Biochemist: The target is a FlgN family protein from Dethiosulfovibrio, possibly just one domain of it, and the binder is a 66-residue minibinder.

Target: MPVKLEDLVAGLLRQELDLYRLLRSRIDAELEAIDGDDMDLLMSILQEKQSIISRQELLMERWGDVSSELGISEGRDEPVFWKALASAVGERGYEALISRVREIQDLVSASIDFENVAQEKMAGKLSELRSRMSRVANGKKAVRGYMGSI

Starting binder: MSVREMRRQLRRIRRRYRRTGRLTREDLYFLFRGVEFFEELDPGDLDDPEVREFQDELEDFFEEIP

Folding the sequences together gives this model.
């Protein structure tokens, strides 16, 4: 039965990896949309990212099946979970699963870095927006004063 | 989105900013659309008190953030 548990975990990790790959592609598109000042596209991408994050949260709940198969109450956030998994699937099986986990961790790290880049780009546009609003406000005050004098 | 709805959204953003010091990408999108609204607005529409109040609130917010 170790193969059955190993297959369950490998399937969950594969689905998680696919979701992070999709998220990564959306972050790349987000950076391009910001650079291009395409705010309608940006909002669409943000909505897609929210959907992917929701799917990840649902996927995370399924790790309870793994805890049940291991006979423990702890989740994958606890060291005891991974110790129990290693014992149940053996060294070779565990090494294969951990290789997938590292791949996911690398994607998460890259995604965080590019999320920070996206945030910096948007914050940098704030100064431009302030200037645009100031010009609009000053222009409208001048027109309003002129129209009131005639 | 109506001007009343935009003012409500701005008040939510302003409240969260005062508490956290942060603007999300959705907040920046809203601010972008708010500026565009005034850039595209006909001068005569500035007589609407709701529009004038939104303009004042948006200008005040831009002065509040660094």
């Amino acid at each position: 039965m170790p193969v059955k548990l190993e297959d369950l975990v490998a399937g969950l990790l594969r689905q998680e990896l696919d979701l992070y790959r999709l998220l990564r592609s959306r972050i790349d598109a987000e950076l391009e949309a910001i650079d291009g000042d395409d705010m309608d596209l940006l909002m669409s991408i943000l909505q897609e990212k929210q959907s992917i994050i929701s799917r990840q949260e649902l996927l995370m709940e399924r790790w309870g099946d793994v805890s049940s198969e291991l006979g423990i109450s702890e989740g994958r956030d606890e060291p005891v979970f991974w110790k129990a998994l290693a014992s149940a699937v053996g060294e070779r099986g565990y090494e294969a699963l951990i290789s997938r986990v590292r791949e996911i961790q690398d994607l998460v790290s890259a995604s965080i870095d590019f999320e920070n880049v996206a945030q910096e780009k948007m914050a940098g546009k704030l100064s431009e927006l302030r200037s645009r609003m100031s010009r609009v406000a000053n222009g409208k005050k001048a027109v309003r004063g002129y129209m009131g004098s005639i | 989105m109506s001007v009343r709805e935009m003012r409500r959204q701005l008040r939510r953003i302003r409240r969260r900013y005062r508490r956290t010091g942060r603007l999300t990408r959705e907040d920046l999108y809203f601010l972008f659309r708010g500026v565009e609204f005034f850039e595209e607005l006909d001068p005569g529409d500035l007589d609407d008190p709701e529009v004038r109040e939104f303009q004042d609130e948006l200008e005040d917010f831009f002065e509040e953030i660094p």

What does the site look like?

Structural biologist: It is mostly helical. Target M39, M43, L46, M122, L126, L129, M133 and V136 form a hydrophobic surface, bordered by acids such as E30 and E115 and bases such as R132 and K140. Every structure and binding effect we discuss is computed, not measured. Each round is compared with the reference, the best design so far.

Biochemist: I only want changes that improve binding. Do R25Y and P66A qualify?

Structural biologist: They don't; predicted binding is flat. On the binder's second helix, R25 forms salt bridges with target E30 and E115. Tyrosine gives these up but hydrogen-bonds to E30 and rests against target L46, which may compensate. At the binder's tip, A66 stays beside target R130.

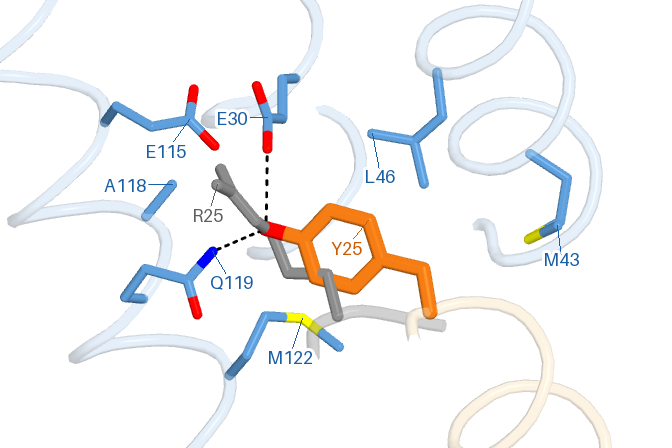
R25Y near target E30, L46 and E115, with the old side chain gray, the new one orange and target residues blue. Throughout, dashed lines are the polar contacts of just the one model drawn; the text counts only contacts that most of the models share.

Biochemist: Would R25H with Q55W help or hurt?

Structural biologist: Hurt, the prediction says. Histidine loses the salt bridges without making tyrosine's hydrogen bond, a possible cause. On the fourth helix, W55 covers target M133, V136, A137 and K140 far better than glutamine, yet the pair still falls short.

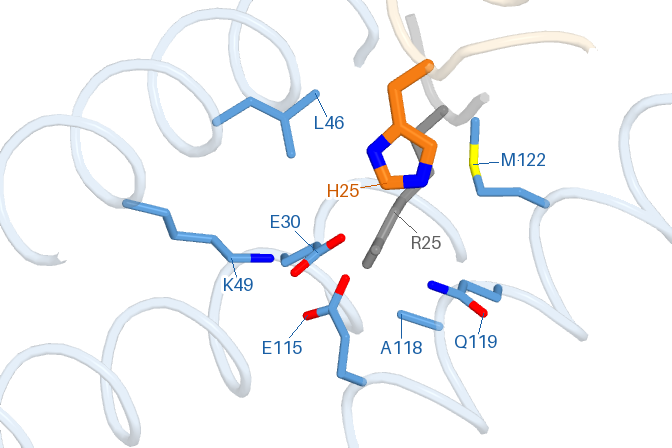
R25H near target E30, L46, E115 and M122.

Biochemist: Would you expect Y29S and R33H to help the binder engage?

Structural biologist: Yes, they should help. Both lie on the second helix. Serine still meets target M39 and M43, while histidine gives up a salt bridge to target D40. Binder R25 and L28 gain contacts with target L42 and M39, respectively, so smaller side chains may let the helix settle better. This pair becomes the reference.

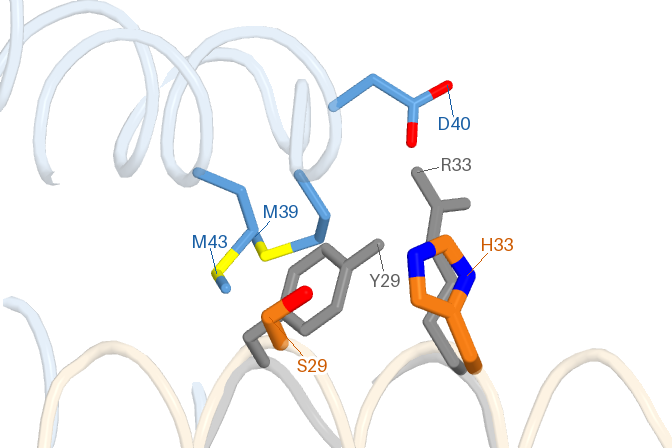
Y29S and R33H beside target M39, D40 and M43.

Biochemist: Is it true that F32L with L46E would leave binding unaffected?

Structural biologist: No, predicted binding drops sharply. Binder F32 lies among target D37, M39 and L129, and the smaller leucine no longer reaches D37. On the third helix, E46 stays against target K140 without forming a salt bridge. Either loss of hydrophobic bulk could be responsible.

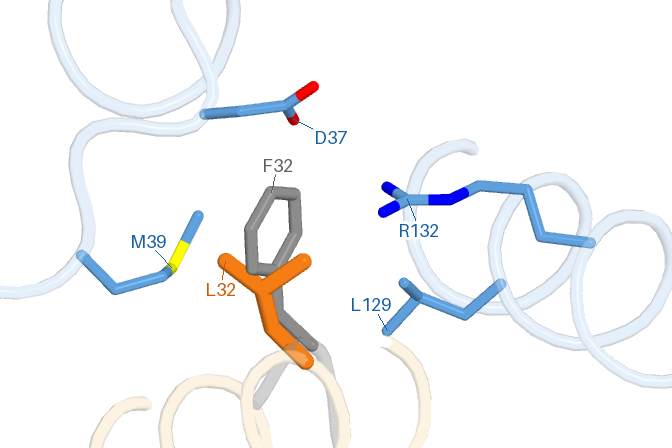
F32L among target D37, M39 and L129.

Biochemist: Pick the word for E26T with V35M: stronger or weaker?

Structural biologist: Much weaker, as modelled. Threonine keeps target M43 but loses target L46. Methionine adds target V136 to valine's neighbors, L129, R132 and M133. Binder L28 and S29 lose side-chain contact with target M39, so the longer residue may be shifting the helix.

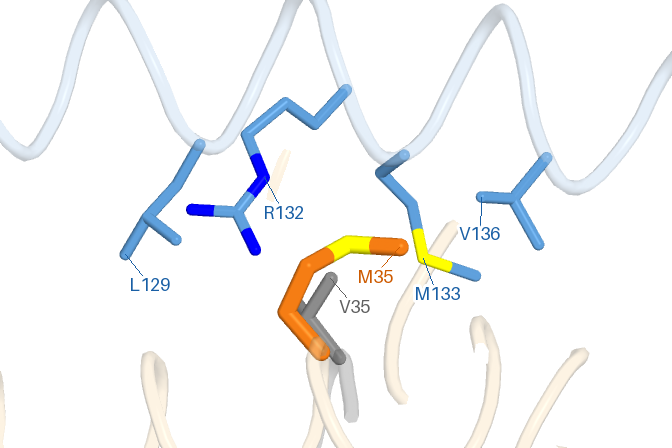
V35M against target L129, R132, M133 and V136.

Biochemist: Do L28A and E39M qualify as an improvement?

Structural biologist: They don't; computed binding falls a long way. Binder L28 nestles among target M39, M122, K125 and L126, and alanine reaches only L126, probably leaving a gap. E39M also removes a salt bridge to target R132, so both are suspects.

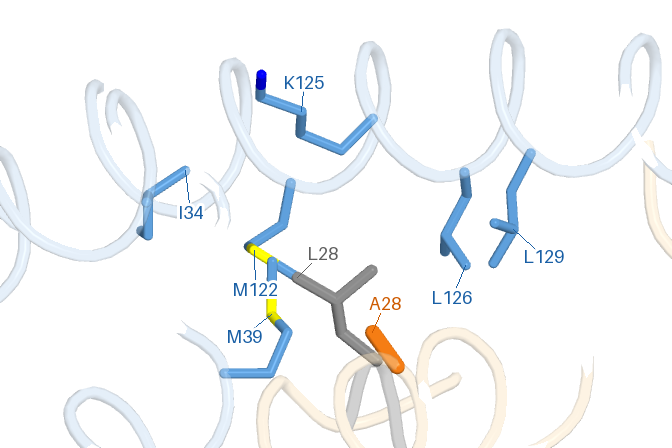
L28A facing target M39, M122, K125 and L126.

Biochemist: Would F38V with F62W help or hurt?

Structural biologist: Neither, really, in the prediction. Valine, on the second helix, keeps target M133 and adds V136. Tryptophan, on the fourth, keeps target L129, R130 and M133 and reaches L126, though binder I65 loses that contact. It looks like an even trade.

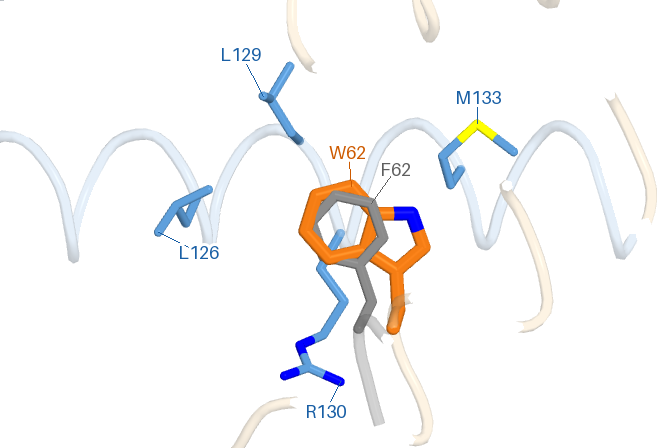
F62W against target L126, L129, R130 and M133.

Biochemist: Would you expect F32Y and L46F to help?

Structural biologist: No, modelled engagement seems unaffected. Tyrosine keeps the ring's contacts and hydrogen-bonds to target D37, while F46 extends from target K140 to V143. Both preserve hydrophobic bulk, which may be why they are tolerated.

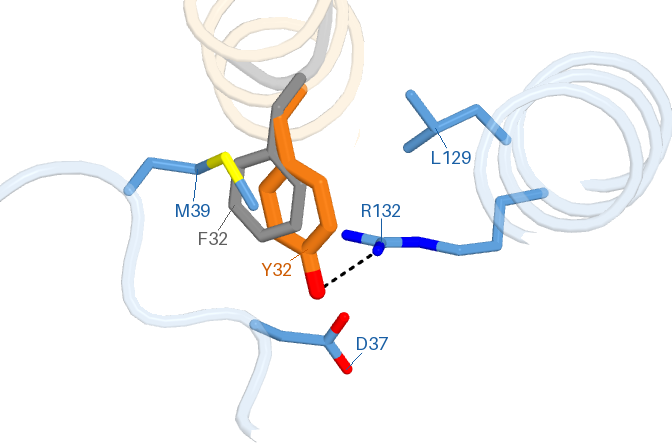
F32Y among target D37, M39 and L129.

Biochemist: Would E26P with H33M leave binding unaffected?

Structural biologist: No, it is predicted to drop steeply. Proline still touches target M43 and L46, and methionine leans on target M39. But proline lacks a backbone amide hydrogen and may distort the second helix here; next door, binder R25 loses target L42 and L46.

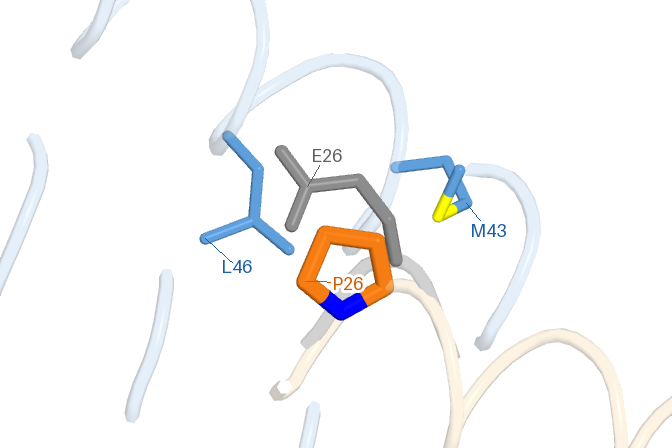
E26P beside target M43 and L46.

Biochemist: F62Y with E63R: stronger or weaker?

Structural biologist: Far weaker, by the prediction, and the contacts don't explain it. Tyrosine keeps phenylalanine's neighbors. Binder E63 only grazes target R130, and arginine makes no lasting contact. A buried hydroxyl or repulsion from R130 is conceivable.

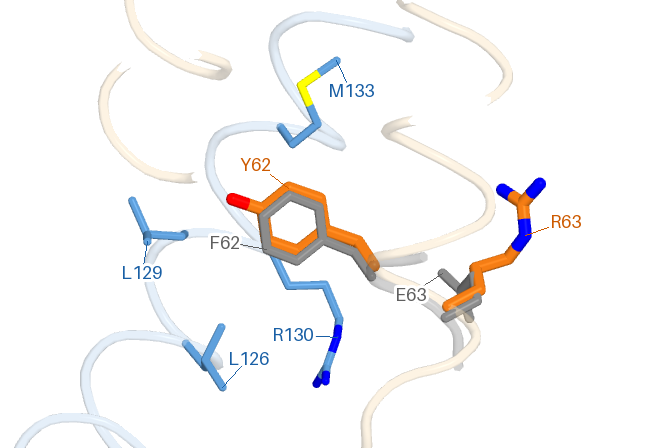
F62Y and E63R near target L129, R130 and M133.

Biochemist: Do L41A and P43K make the cut?

Structural biologist: They don't; computed binding stays level. Binder position 41, in a loop, only brushes target K140 with either side chain, and K43, on the third helix, just skims target V143. These edge positions seem to contribute little.

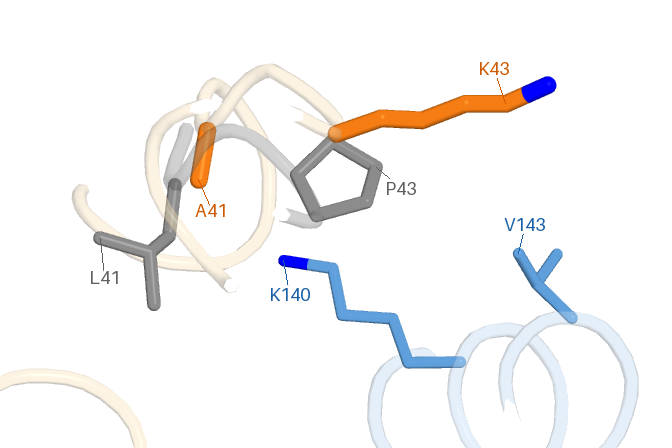
L41A and P43K near target K140 and V143.

Biochemist: Help or hurt for L58F with P66E?

Structural biologist: Neither, as predicted. On the fourth helix, phenylalanine replaces leucine against target M133, while binder F62 loses that contact, perhaps cancelling any benefit. The terminal glutamate hardly meets target R130.

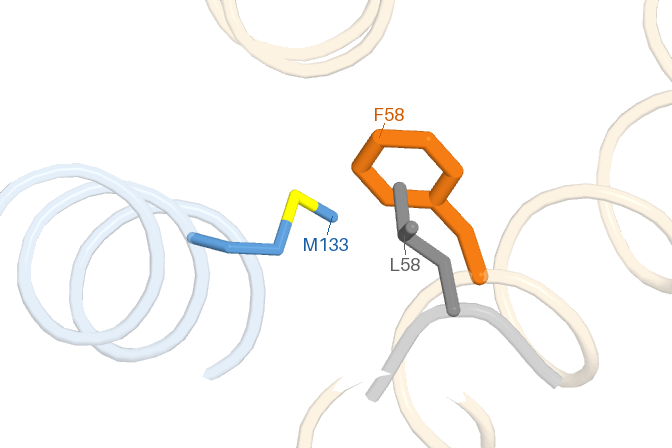
L58F against target M133.

Biochemist: Should L31M and Q55E help engagement?

Structural biologist: No, it looks unchanged in the model. On the second helix, M31 makes firmer contact with target L126, and E55 forms salt bridges with target K140 and R144. Such charge pairs may only repay the cost of shedding water.

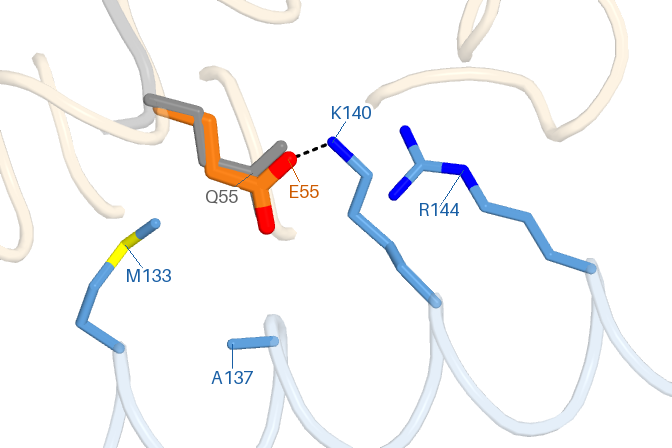
Q55E near target K140 and R144.

Biochemist: Is binding indifferent to R25N with S29Y?

Structural biologist: No, the prediction shows a large drop. Short, neutral asparagine loses the salt bridges to target E30 and E115, keeping only target L46. Tyrosine hydrogen-bonds to target D40, but binder L28 loses target M39 and F32 loses target D37, suggesting a poorer fit along the helix.

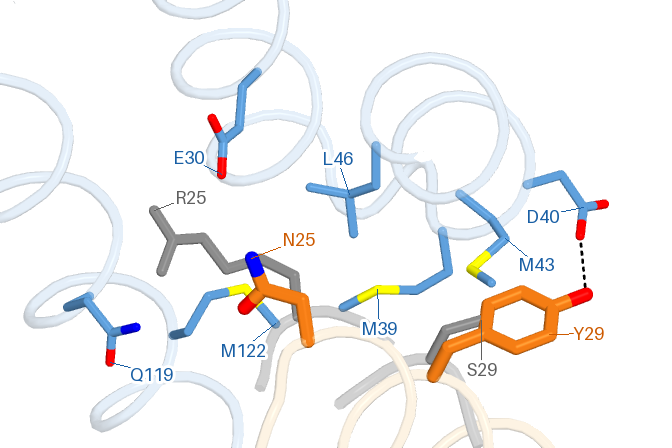
R25N and S29Y near target E30, D40, M43 and L46.

Biochemist: Stronger or weaker with R25K and Q55M?

Structural biologist: Predicted stronger. Lysine keeps the salt bridges to target E30 and E115, despite nearby target K49. Methionine lies along target A137, K140 and K141, where glutamine made only glancing contacts; the hydrocarbon stems of lysines can suit a greasy partner. Either change could drive the gain, and both enter the reference.

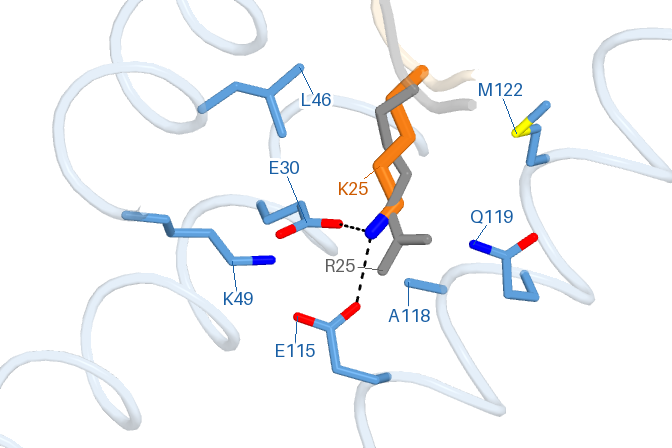
R25K near target E30, L46, K49 and E115.

Biochemist: Does K25R with S29Y qualify?

Structural biologist: It doesn't; modelled binding goes down. Arginine keeps the salt bridges and tyrosine adds a hydrogen bond to target D40, so the contacts offer no clear cause. Restoring Y29 again accompanies a loss, though never as the only change.

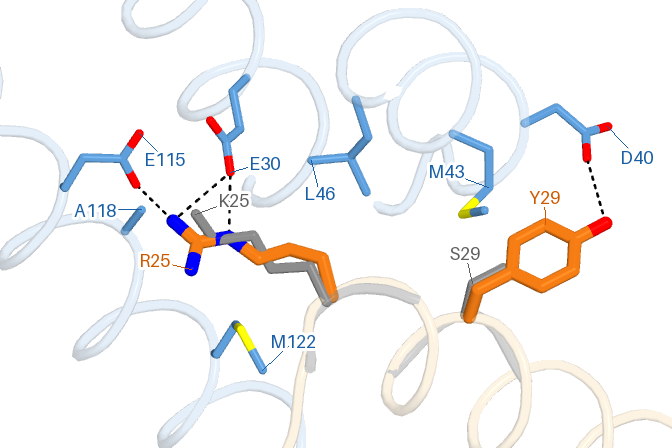
K25R and S29Y near target E30, D40, M43 and E115.

Biochemist: Would E36W with E59Y help or hurt?

Structural biologist: Hurt badly, the prediction says. On the fourth helix, tyrosine touches target S134 and A137 but forfeits E59's salt bridge to target K141. On the second, E36 only grazes target R132, and tryptophan finds no stable partner. Removing acids beside this basic surface may be the cost.

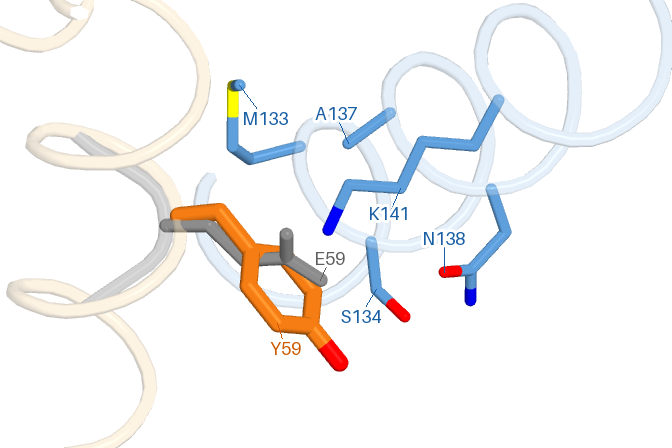
E59Y near target S134, A137 and K141.

Biochemist: Would you expect L28V and H33Q to help?

Structural biologist: No, they should hinder engagement. Valine retains target M122 but loses M39, K125 and L126, echoing alanine's short reach. Glutamine stays against target M39 and hydrogen-bonds to D40, apparently too little to compensate.

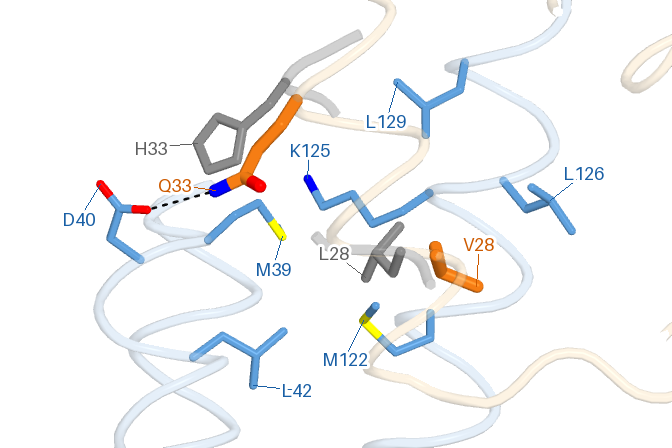
L28V and H33Q near target M39, D40, M122 and L126.

Biochemist: Is it true that L23Q with M55Q would leave binding unaffected?

Structural biologist: Yes, essentially unaffected in the prediction. Q23, in a binder loop, still meets target L126. Q55 trades methionine's contacts for target M133, and binder E59 loses its salt bridge to target K141. That hints that neither M55 nor this bridge is essential, though L23Q could mask a loss.

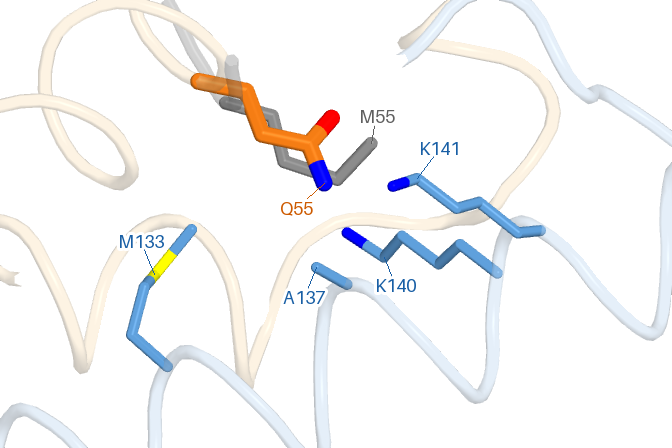
M55Q near target M133, A137, K140 and K141.

Biochemist: Which design comes out best overall?

Structural biologist: The one carrying R25K, Y29S, R33H and Q55M. It is predicted to bind far better than the start, with a confidently modelled interface.

Final binder: MSVREMRRQLRRIRRRYRRTGRLTKEDLSFLFHGVEFFEELDPGDLDDPEVREFMDELEDFFEEIP

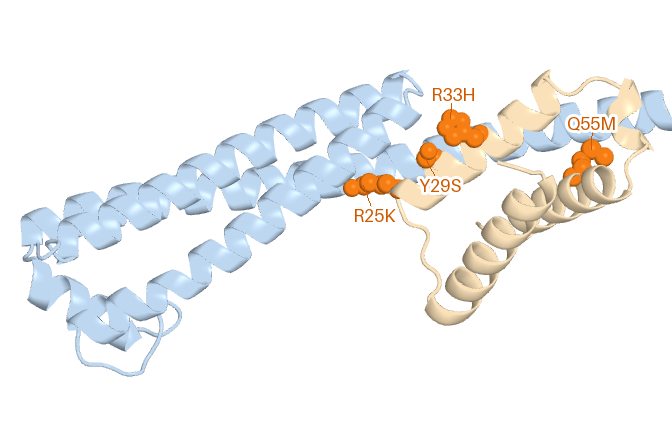
The final complex, with the target pale blue, the binder pale orange and side chains that differ from the start as orange spheres.

Biochemist: So what does this target want from a binder?

Structural biologist: The predictions favor a hydrophobic core from the second and fourth helices: leucine at 28 reaching target M122 and L126, an aromatic ring at 32 between target M39 and L129, compact valine at 35, and phenylalanine or tryptophan at 62, with L58 against target M133. Around it they favor lysine at 25 facing target E30 and E115, serine at 29 with histidine at 33, and glutamates at 39 and 59 facing target R132 and K141. Binder positions 41, 43, 55 and 66 look permissive.

They disfavor designs that shrink 28 or 32, lengthen 35, put proline or threonine at 26, histidine or asparagine at 25, or tyrosine back at 29, or strip acids from beside the target's basic edge. Since every round pairs its changes, these preferences are inferences, and extra contacts alone often bring no predicted gain.